# Mutating a minibinder against a DUF2958 protein

The target is a DUF2958 domain-containing protein from Pseudomonadota.

Target sequence: MKKTNTCARLSIEAFSALFELRSFINQSQKKVLALLMKGEEAEFFMNQLIALEKLVSSMPVTYQQDGKGDAAVVYLHYFAGGSDWYITEKDMAGGVAQAYGLAILNGDLEMAEMGYISIAELTQCGVEIDLYFKPCTLGQIKKTRGLLLEI

Starting binder: SIEELYEEAFDFLEEFFEEVEEKNIKDSKGIRQLFKEFAKLVDQDITEEEFAERIEEIKERFEKFL

Predicted complex (target, then binder):
């Protein structure tokens, strides 16, 4: 029983993770992810969802990275078209209304700005969460995107 | 077979998730507990017949949130 049930336990844990993440992932993307957990790459997507849920559960809330500047860690990346949102902290209540991070709208690096980000609005607008994003510092994000150091 | 019972259970979970999203179900604590109970069930050393009964009980409890 236990040896033959390893895949079953992984599937249950992945669906549990998808449920826990339901406010962080837009509706269309969640439907696709549920299907991907049944395909040839099912184990990969199951593990990605489980890891993402753990990351979201443990990531800092708004103000916990105050004062770190470019050393602040970005935990989540959302994207749509040419726009990107890099989330450093989730809402203080652990929710999605008032997260914090770097927004780059339509690739406009001059207008890129740190500020409050509503994950709820992102998901309502169909913005996708980046399943392949790995946490790194805000400084590394700025170097990768070619942003000048803030003066 | 036990494998067929697992396949049926996972098809149910997929349908349940779709219903949760479609109906915008807000209750999360009870659903979270059911996922924990389901995970524990797959680790138990029980007969196929007992597993089938337990799976149906769990499905009914999930459905009550819908």
């Amino acid at each position: 029983m236990k040896k033959t049930n390893t895949c079953a336990r992984l599937s249950i844990e992945a669906f549990s993770a998808l449920f826990e993440l339901r406010s962080f992932i837009n509706q269309s993307q969640k439907k696709v992810l549920a299907l991907l957990m049944k395909g040839e790459e099912a184990e990969f997507f199951m593990n990605q969802l489980i890891a993402l849920e753990k990351l979201v559960s443990s990531m800092p809330v708004t103000y916990q990275q105050d004062g770190k500047g470019d050393a602040a860690v970005v935990y989540l990346h959302y994207f749509a078209g040419g726009s990107d949102w890099y989330i450093t902290e989730k809402d203080m209540a652990g929710g999605v209304a008032q997260a914090y991070g770097l927004a780059i709208l339509n690739g406009d690096l001059e207008m890129a700005e740190m500020g409050y980000i509503s994950i709820a609005e992102l998901t309502q607008c169909g913005v996708e969460i980046d399943l392949y994003f790995k946490p790194c510092t805000l400084g590394q994000i700025k170097k990768t995107r070619g942003l000048l150091l803030e003066i | 077979s036990i494998e067929e019972l697992y396949e049926e259970a996972f098809d149910f979970l997929e349908e349940f998730f779709e219903e949760v999203e479609e109906k915008n179900i807000k209750d999360s604590k009870g659903i979270r507990q059911l996922f924990k109970e389901f995970a524990k069930l797959v680790d138990q050393d029980i007969t196929e017949e007992e597993f089938a009964e337990r799976i149906e009980e769990i499905k009914e409890r999930f459905e009550k949130f819908l």

Every structure and outcome here comes from computational prediction, with nothing measured in an assay.

## Phe10Tyr and Arg32Lys

The binder's Phe10, in helix 1, rests against the target's Ala8 and Ser11, while Arg32, in helix 2, forms a salt bridge with the target's Glu20. Will Phe10Tyr and Arg32Lys let it engage more strongly? No, predicted binding is about the same, so neither is kept.

Tyr10 lies against the target's Ser11, Phe15, Met37 and Lys38 and hydrogen bonds to the backbone of Ala34, Met37 and Lys38. But Lys32 only grazes Glu20, and the binder's Glu14 stops packing against the target's Lys38. Gains and losses may cancel.

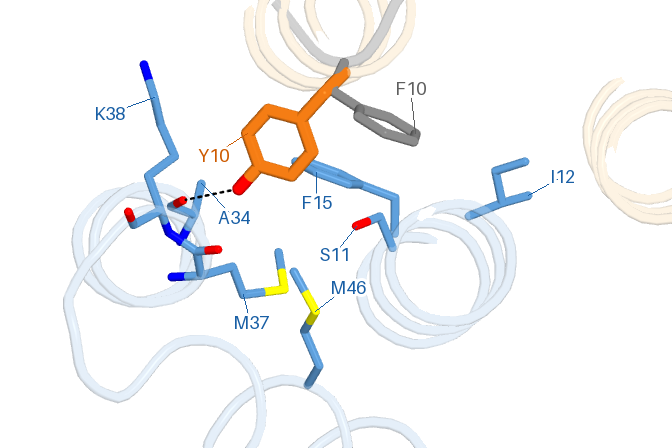
Phe10Tyr near the target's Ser11, Phe15, Met37 and Lys38, with the old side chain gray, the new one orange and target residues blue. Only one of the repeated predictions is pictured each time, with dashes for its possible hydrogen bonds; the text counts only contacts that most of the models share.

## Asp27Glu and Ser28Ala

In the loop after the binder's first helix, Asp27 brushes the target's Phe19 and Ser28 sits against it. Do Asp27Glu and Ser28Ala compromise binding? They don't; they are predicted to strengthen it, and this design becomes the current lead.

Both new residues lightly touch the target's Phe19 and Arg22. The longer glutamate may bring its negative charge nearer the arginine, but the contacts are faint and neither mutation can claim the credit alone.

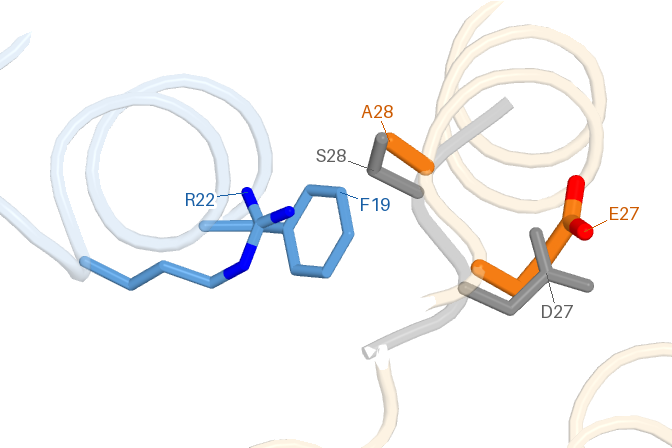
Asp27Glu and Ser28Ala beside the target's Phe19 and Arg22.

## Phe10Met and Asp43Trp

The binder's Phe10 still meets the target's Ala8 and Ser11, and Asp43, in helix 2, makes a salt bridge with the target's Arg9. What do Phe10Met and Asp43Trp do to predicted affinity? They reduce it sharply.

Met10 contacts the target's Ser11 and Phe15, Trp43 leans on Arg9 without a salt bridge, and the binder's Arg32 no longer packs against the target's Glu20. The missing ring at 10 or the added bulk at 43 could be responsible.

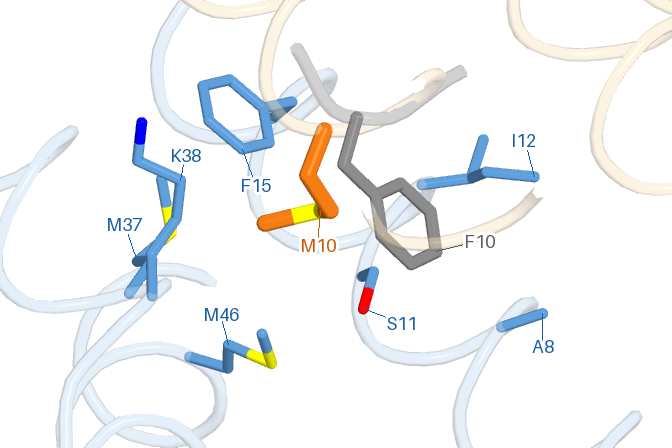
Phe10Met among the target's Ala8, Ser11, Ile12 and Phe15.

## Phe38Gln

The binder's Phe38, in helix 2, presses against the target's Ile12. Will Phe38Gln give a stronger grip? No, the predicted grip is far weaker.

The variant cannot be placed confidently on the target. A polar amide is probably a poor substitute for a ring that covers a hydrophobic isoleucine.

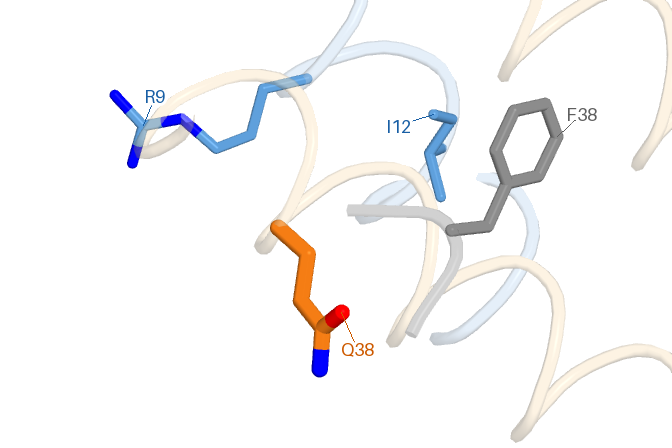
Phe38Gln, overlaid on the earlier design's pose, near the target's Arg9 and Ile12.

## Leu13Gly and Phe38Arg

Leu13, in the binder's first helix, touches the target's Ile12 and Phe15, sharing Ile12 with the binder's Phe38. Do Leu13Gly and Phe38Arg compromise binding? Yes, predicted binding suffers badly.

Again no reliable pose emerges. Glycine removes a side chain and tends to destabilize helices, while arginine brings charge to a greasy patch. Either could be enough.

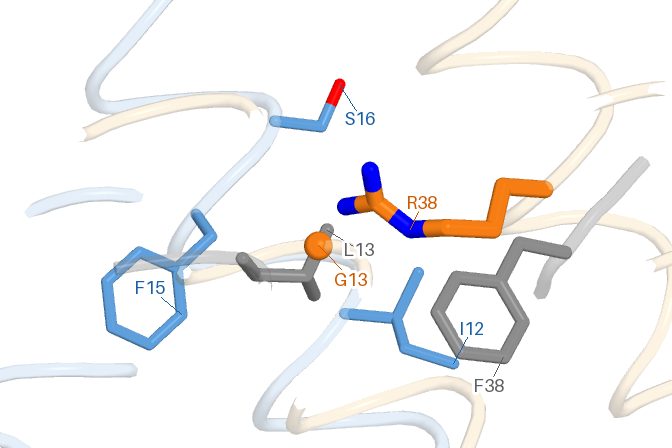
Leu13Gly and Phe38Arg by the target's Ile12, Phe15 and Ser16.

## Leu13Gln and Phe62Leu

This step pairs Leu13Gln, facing the target's Ile12 and Phe15, with Phe62Leu in helix 3, which has no lasting target contact. What happens to affinity? It is predicted to fall steeply.

Gln13 keeps the same partners, Leu62 stays clear of the target, and the binder's Val42 loses the target's Ile12. Glutamine may be too polar here, though the helix 3 mutation could also disturb the binder's own packing.

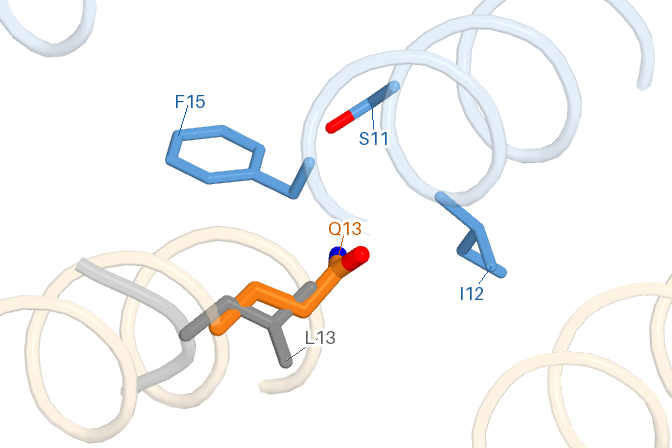
Leu13Gln next to the target's Ser11, Ile12 and Phe15.

## Glu27Asp and Ile46Leu

The binder's Glu27 skims the target's Phe19 and Arg22, while Ile46, in the next loop, has no regular target partner. Will Glu27Asp and Ile46Leu tighten the interaction? No, it is predicted to weaken.

Neither new residue holds a contact with the target. This fits the idea that glutamate's reach helps, although Ile46Leu may share the blame.

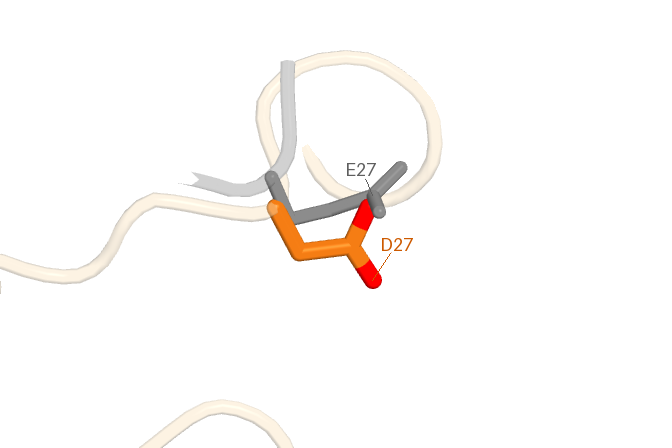
Glu27Asp, with no target residue near enough to draw.

## Ile31Phe

Ile31, in the binder's second helix, sits against the target's Phe19. Does Ile31Phe compromise binding? Yes, and the predicted loss is large.

Phe31 still meets Phe19. The binder's Phe10 even gains the target's Ile12, and its Lys26 gains a backbone hydrogen bond with the target's Arg22. These contacts don't explain the loss; perhaps the site needs isoleucine's particular shape.

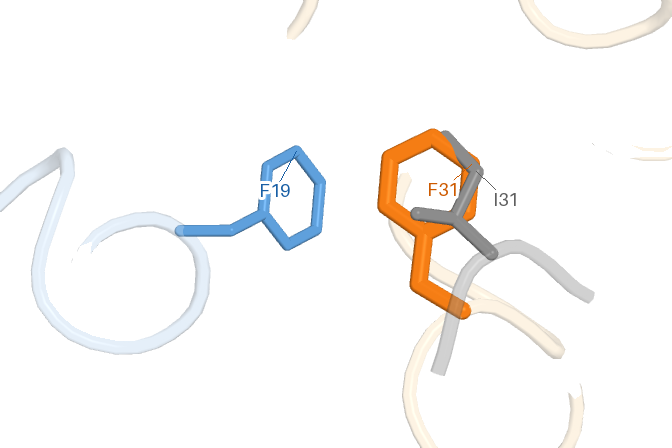
Ile31Phe beside the target's Phe19.

## Phe17Tyr

The binder's Phe17, in helix 1, lies against the target's Leu18 and Lys30. What does Phe17Tyr do to affinity? The prediction is that it lowers it.

Tyr17 contacts the target's Phe15, Leu18 and Phe19 but leaves Lys30. The larger ring may fit awkwardly, with its hydroxyl among hydrophobic neighbors.

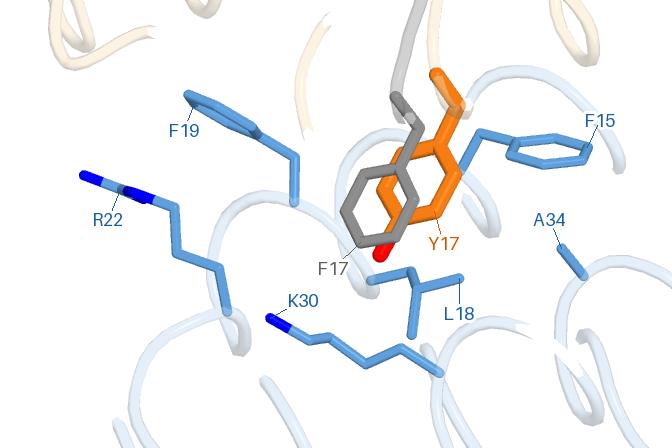
Phe17Tyr among the target's Phe15, Leu18, Phe19 and Lys30.

## Phe17Ser and Phe35Tyr

Phe17Ser replaces the same ring next to the target's Leu18 and Lys30, while Phe35Tyr alters a helix 2 residue spanning the target's Phe15, Ser16 and Phe19. Will the binder engage more strongly? Yes, the prediction improves, and both mutations enter the current lead.

Ser17 touches only the target's Phe15, and Tyr35 keeps its predecessor's partners. A ring at 17 appears dispensable, and a small residue may let the helix settle better. The gain could equally come from Tyr35.

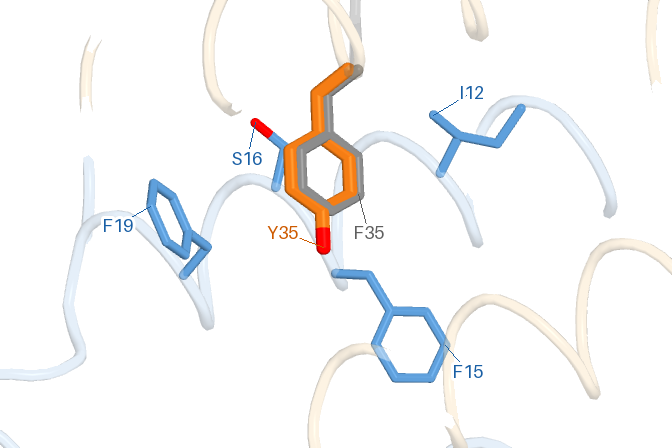
Phe35Tyr by the target's Ile12, Phe15, Ser16 and Phe19.

## Asp43Met

The binder's Asp43 still forms its salt bridge with the target's Arg9. Does Asp43Met compromise binding? It doesn't; predicted binding is stronger, making this the current lead.

Met43 lies along the target's Asn5 and Arg9. The binder's Glu3 and Tyr6 pick up the target's Lys3, although Tyr6 loses its hydrogen bond to Asn5. Exposed salt bridges are often worth little, and flexible methionine may gain more by hugging arginine's carbon chain. The earlier tryptophan may have been too bulky, or undermined by Phe10Met.

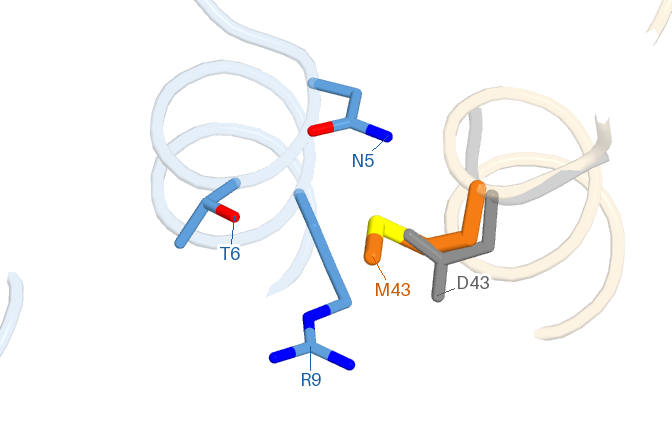
Asp43Met near the target's Asn5, Thr6 and Arg9.

## Ala9Leu and Glu15Ser

Neither Ala9 nor Glu15, both in the binder's first helix, stays in touch with the target. What do Ala9Leu and Glu15Ser do to affinity? They cut the predicted affinity heavily.

The binder adopts a different pose, with neither new residue making a lasting contact. The cause may be indirect: leucine could crowd the binder's core, or serine could weaken the helix.

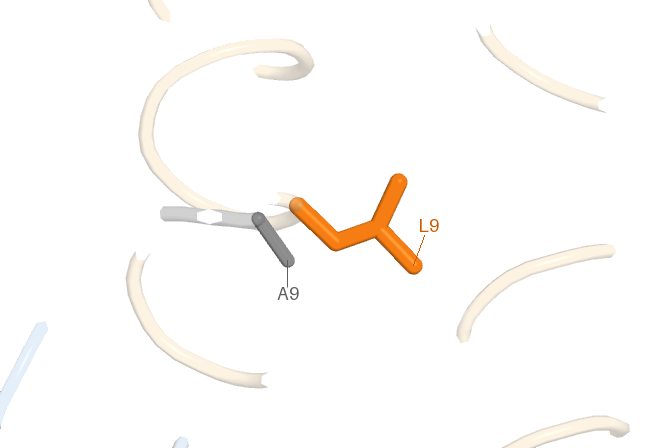
Ala9Leu, with the old binder overlaid on the new pose and no target residue within drawing range.

## Tyr6Phe and Ala28Pro

Tyr6, in the binder's first helix, nestles against the target's Lys2, Lys3, Thr4, Asn5 and Ala8, while Ala28 brushes the target's Phe19 and Arg22. Will Tyr6Phe and Ala28Pro strengthen the hold? No, it is expected to be much weaker.

The modelled complex has no trustworthy pose. Proline may constrain the loop, and the lost hydroxyl may matter, but this step cannot separate them.

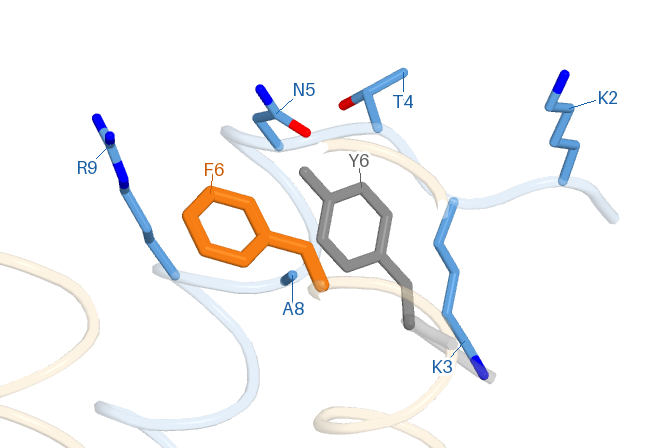
Tyr6Phe by the target's Lys2, Lys3, Thr4, Asn5 and Ala8.

## Tyr6Phe

Now the binder's Tyr6 changes alone, losing just its hydroxyl beside the target's N-terminal stretch. Does Tyr6Phe compromise binding? Yes, severely, according to the prediction.

The binder docks differently, with Phe6 against the target's Ala34, Leu35 and Lys38. The hydroxyl may favor the polar N-terminal site over this greasier one. That is tentative, since Tyr6 shows no hydrogen bond to the target in the current lead.

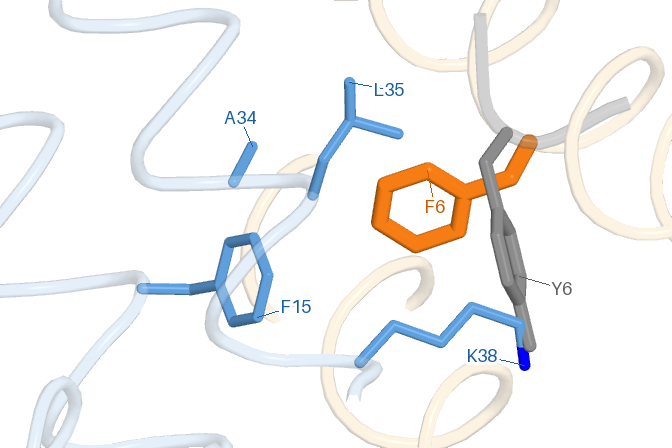
Tyr6Phe near the target's Ala34, Leu35 and Lys38, with the old binder overlaid on the new pose.

## Phe10Leu

In the current lead, the binder's Phe10 reaches the target's Met1, Lys2, Ser11, Phe15, Met37 and Lys38. What does Phe10Leu do to modelled affinity? It reduces it greatly.

Leu10 retains only Ser11 and Phe15. The binder's Glu3 and Tyr6 also lose the target's Lys3, and Ser17 loses Phe15. A broad aromatic ring seems necessary to fill this site, consistent with the earlier tyrosine design holding level and the methionine design dropping.

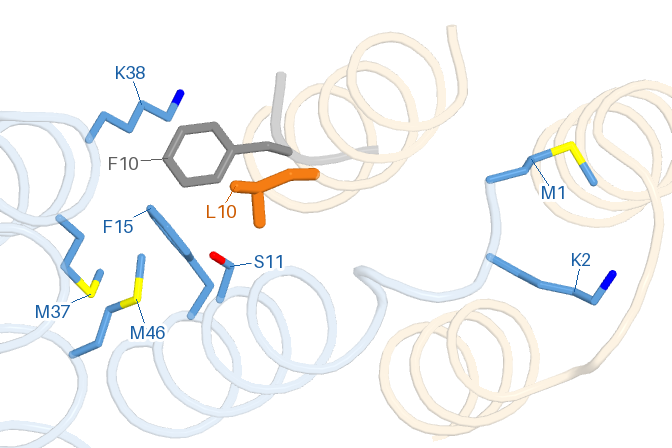
Phe10Leu among the target's Met1, Lys2, Ser11, Phe15, Met37 and Lys38.

## Glu27His

The binder's Glu27 makes only glancing contact with the target's Phe19 and Arg22. Will Glu27His let it bind more strongly? No, predicted binding is far weaker.

The pose changes, and His27 finds no stable target partner. Together with the aspartate designs, this suggests that both length and negative charge help near Arg22, though such light contacts hardly explain so large a drop.

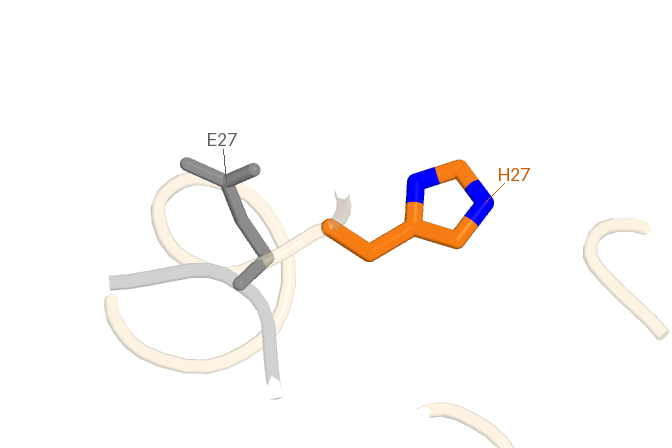
Glu27His, with no target residue close enough to show.

## Ala9Leu and Ile31Val

The binder's Ala9 has no regular target contact, while Ile31 rests on the target's Phe19. Do Ala9Leu and Ile31Val compromise binding? Yes, the computed loss is large.

Val31 still touches Phe19 and Leu9 remains off the interface, but the pose shifts. Both designs carrying Ala9Leu dock differently, which makes it a suspect, although valine may also underfill its site.

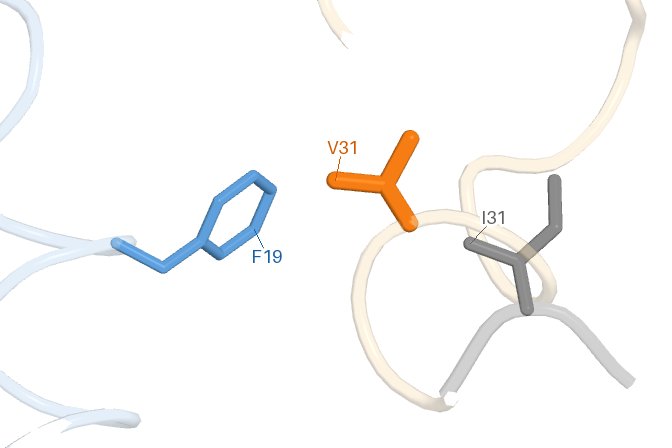
Ile31Val beside the target's Phe19, with the old binder overlaid on the new pose.

## Leu13Ile and Glu21Gln

In the binder's first helix, Leu13 contacts the target's Ile12 and Phe15, and Glu21 forms a salt bridge with the target's Lys30. What do Leu13Ile and Glu21Gln do to affinity? They are predicted to reduce it sharply.

Ile13 loses Ile12, Gln21 touches Lys30 without the charge pairing, and the binder's Phe10 loses the target's Phe15 and Met37. The altered branching, the lost charge or both could be responsible.

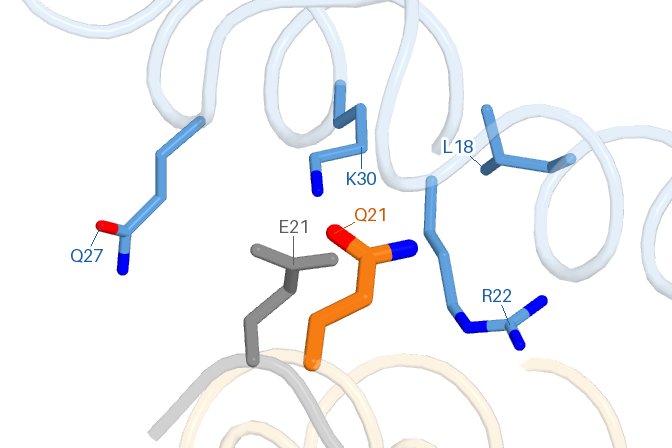
Glu21Gln near the target's Leu18, Arg22, Gln27 and Lys30.

## The resulting design

The best design overall carries Phe17Ser, Asp27Glu, Ser28Ala, Phe35Tyr and Asp43Met. Its predicted binding is far better than the starting binder's, and its interface is modelled with confidence.

Final binder: SIEELYEEAFDFLEEFSEEVEEKNIKEAKGIRQLYKEFAKLVMQDITEEEFAERIEEIKERFEKFL

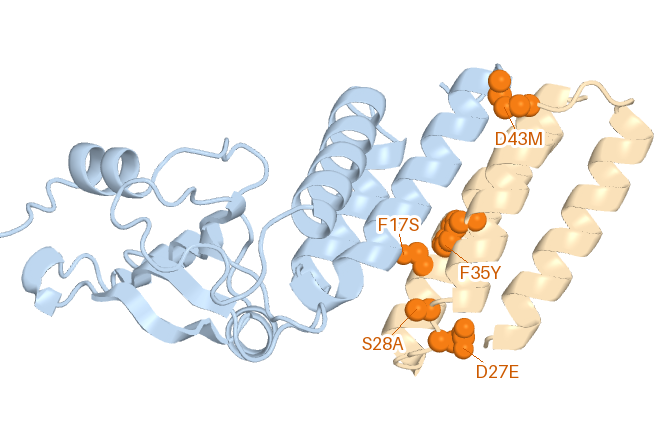
The whole final complex, with the target pale blue, the binder pale orange and side chains that differ from the start as orange spheres.

## What this target wants from a binder

The predictions favor hydrophobic cover over the target's Ile12, Phe15 and Phe19, supplied by the binder's Leu13, Val20, Ile31, Tyr35, Phe38 and Val42. Single mutations support tyrosine at binder position 6, an aromatic ring at 10, isoleucine at 31, phenylalanine at 38 and methionine at 43. Leucine at 13, and serine at 17 alongside tyrosine at 35, are favored on paired evidence only.

Around this patch, the modelled binder complements the target's charges: its Glu7 pairs with Lys2, Asp11 and Glu14 with Lys38, Glu21 with Lys30, and Arg32 with Glu20. None of these pairs is tested alone. Glutamate is also preferred at binder position 27, near the target's Arg22.

The predictions argue against polar side chains facing the target's Ile12, a non-aromatic residue at binder position 10, phenylalanine at 6 or 31, tyrosine at 17, histidine at 27 and, less certainly, leucine at 9.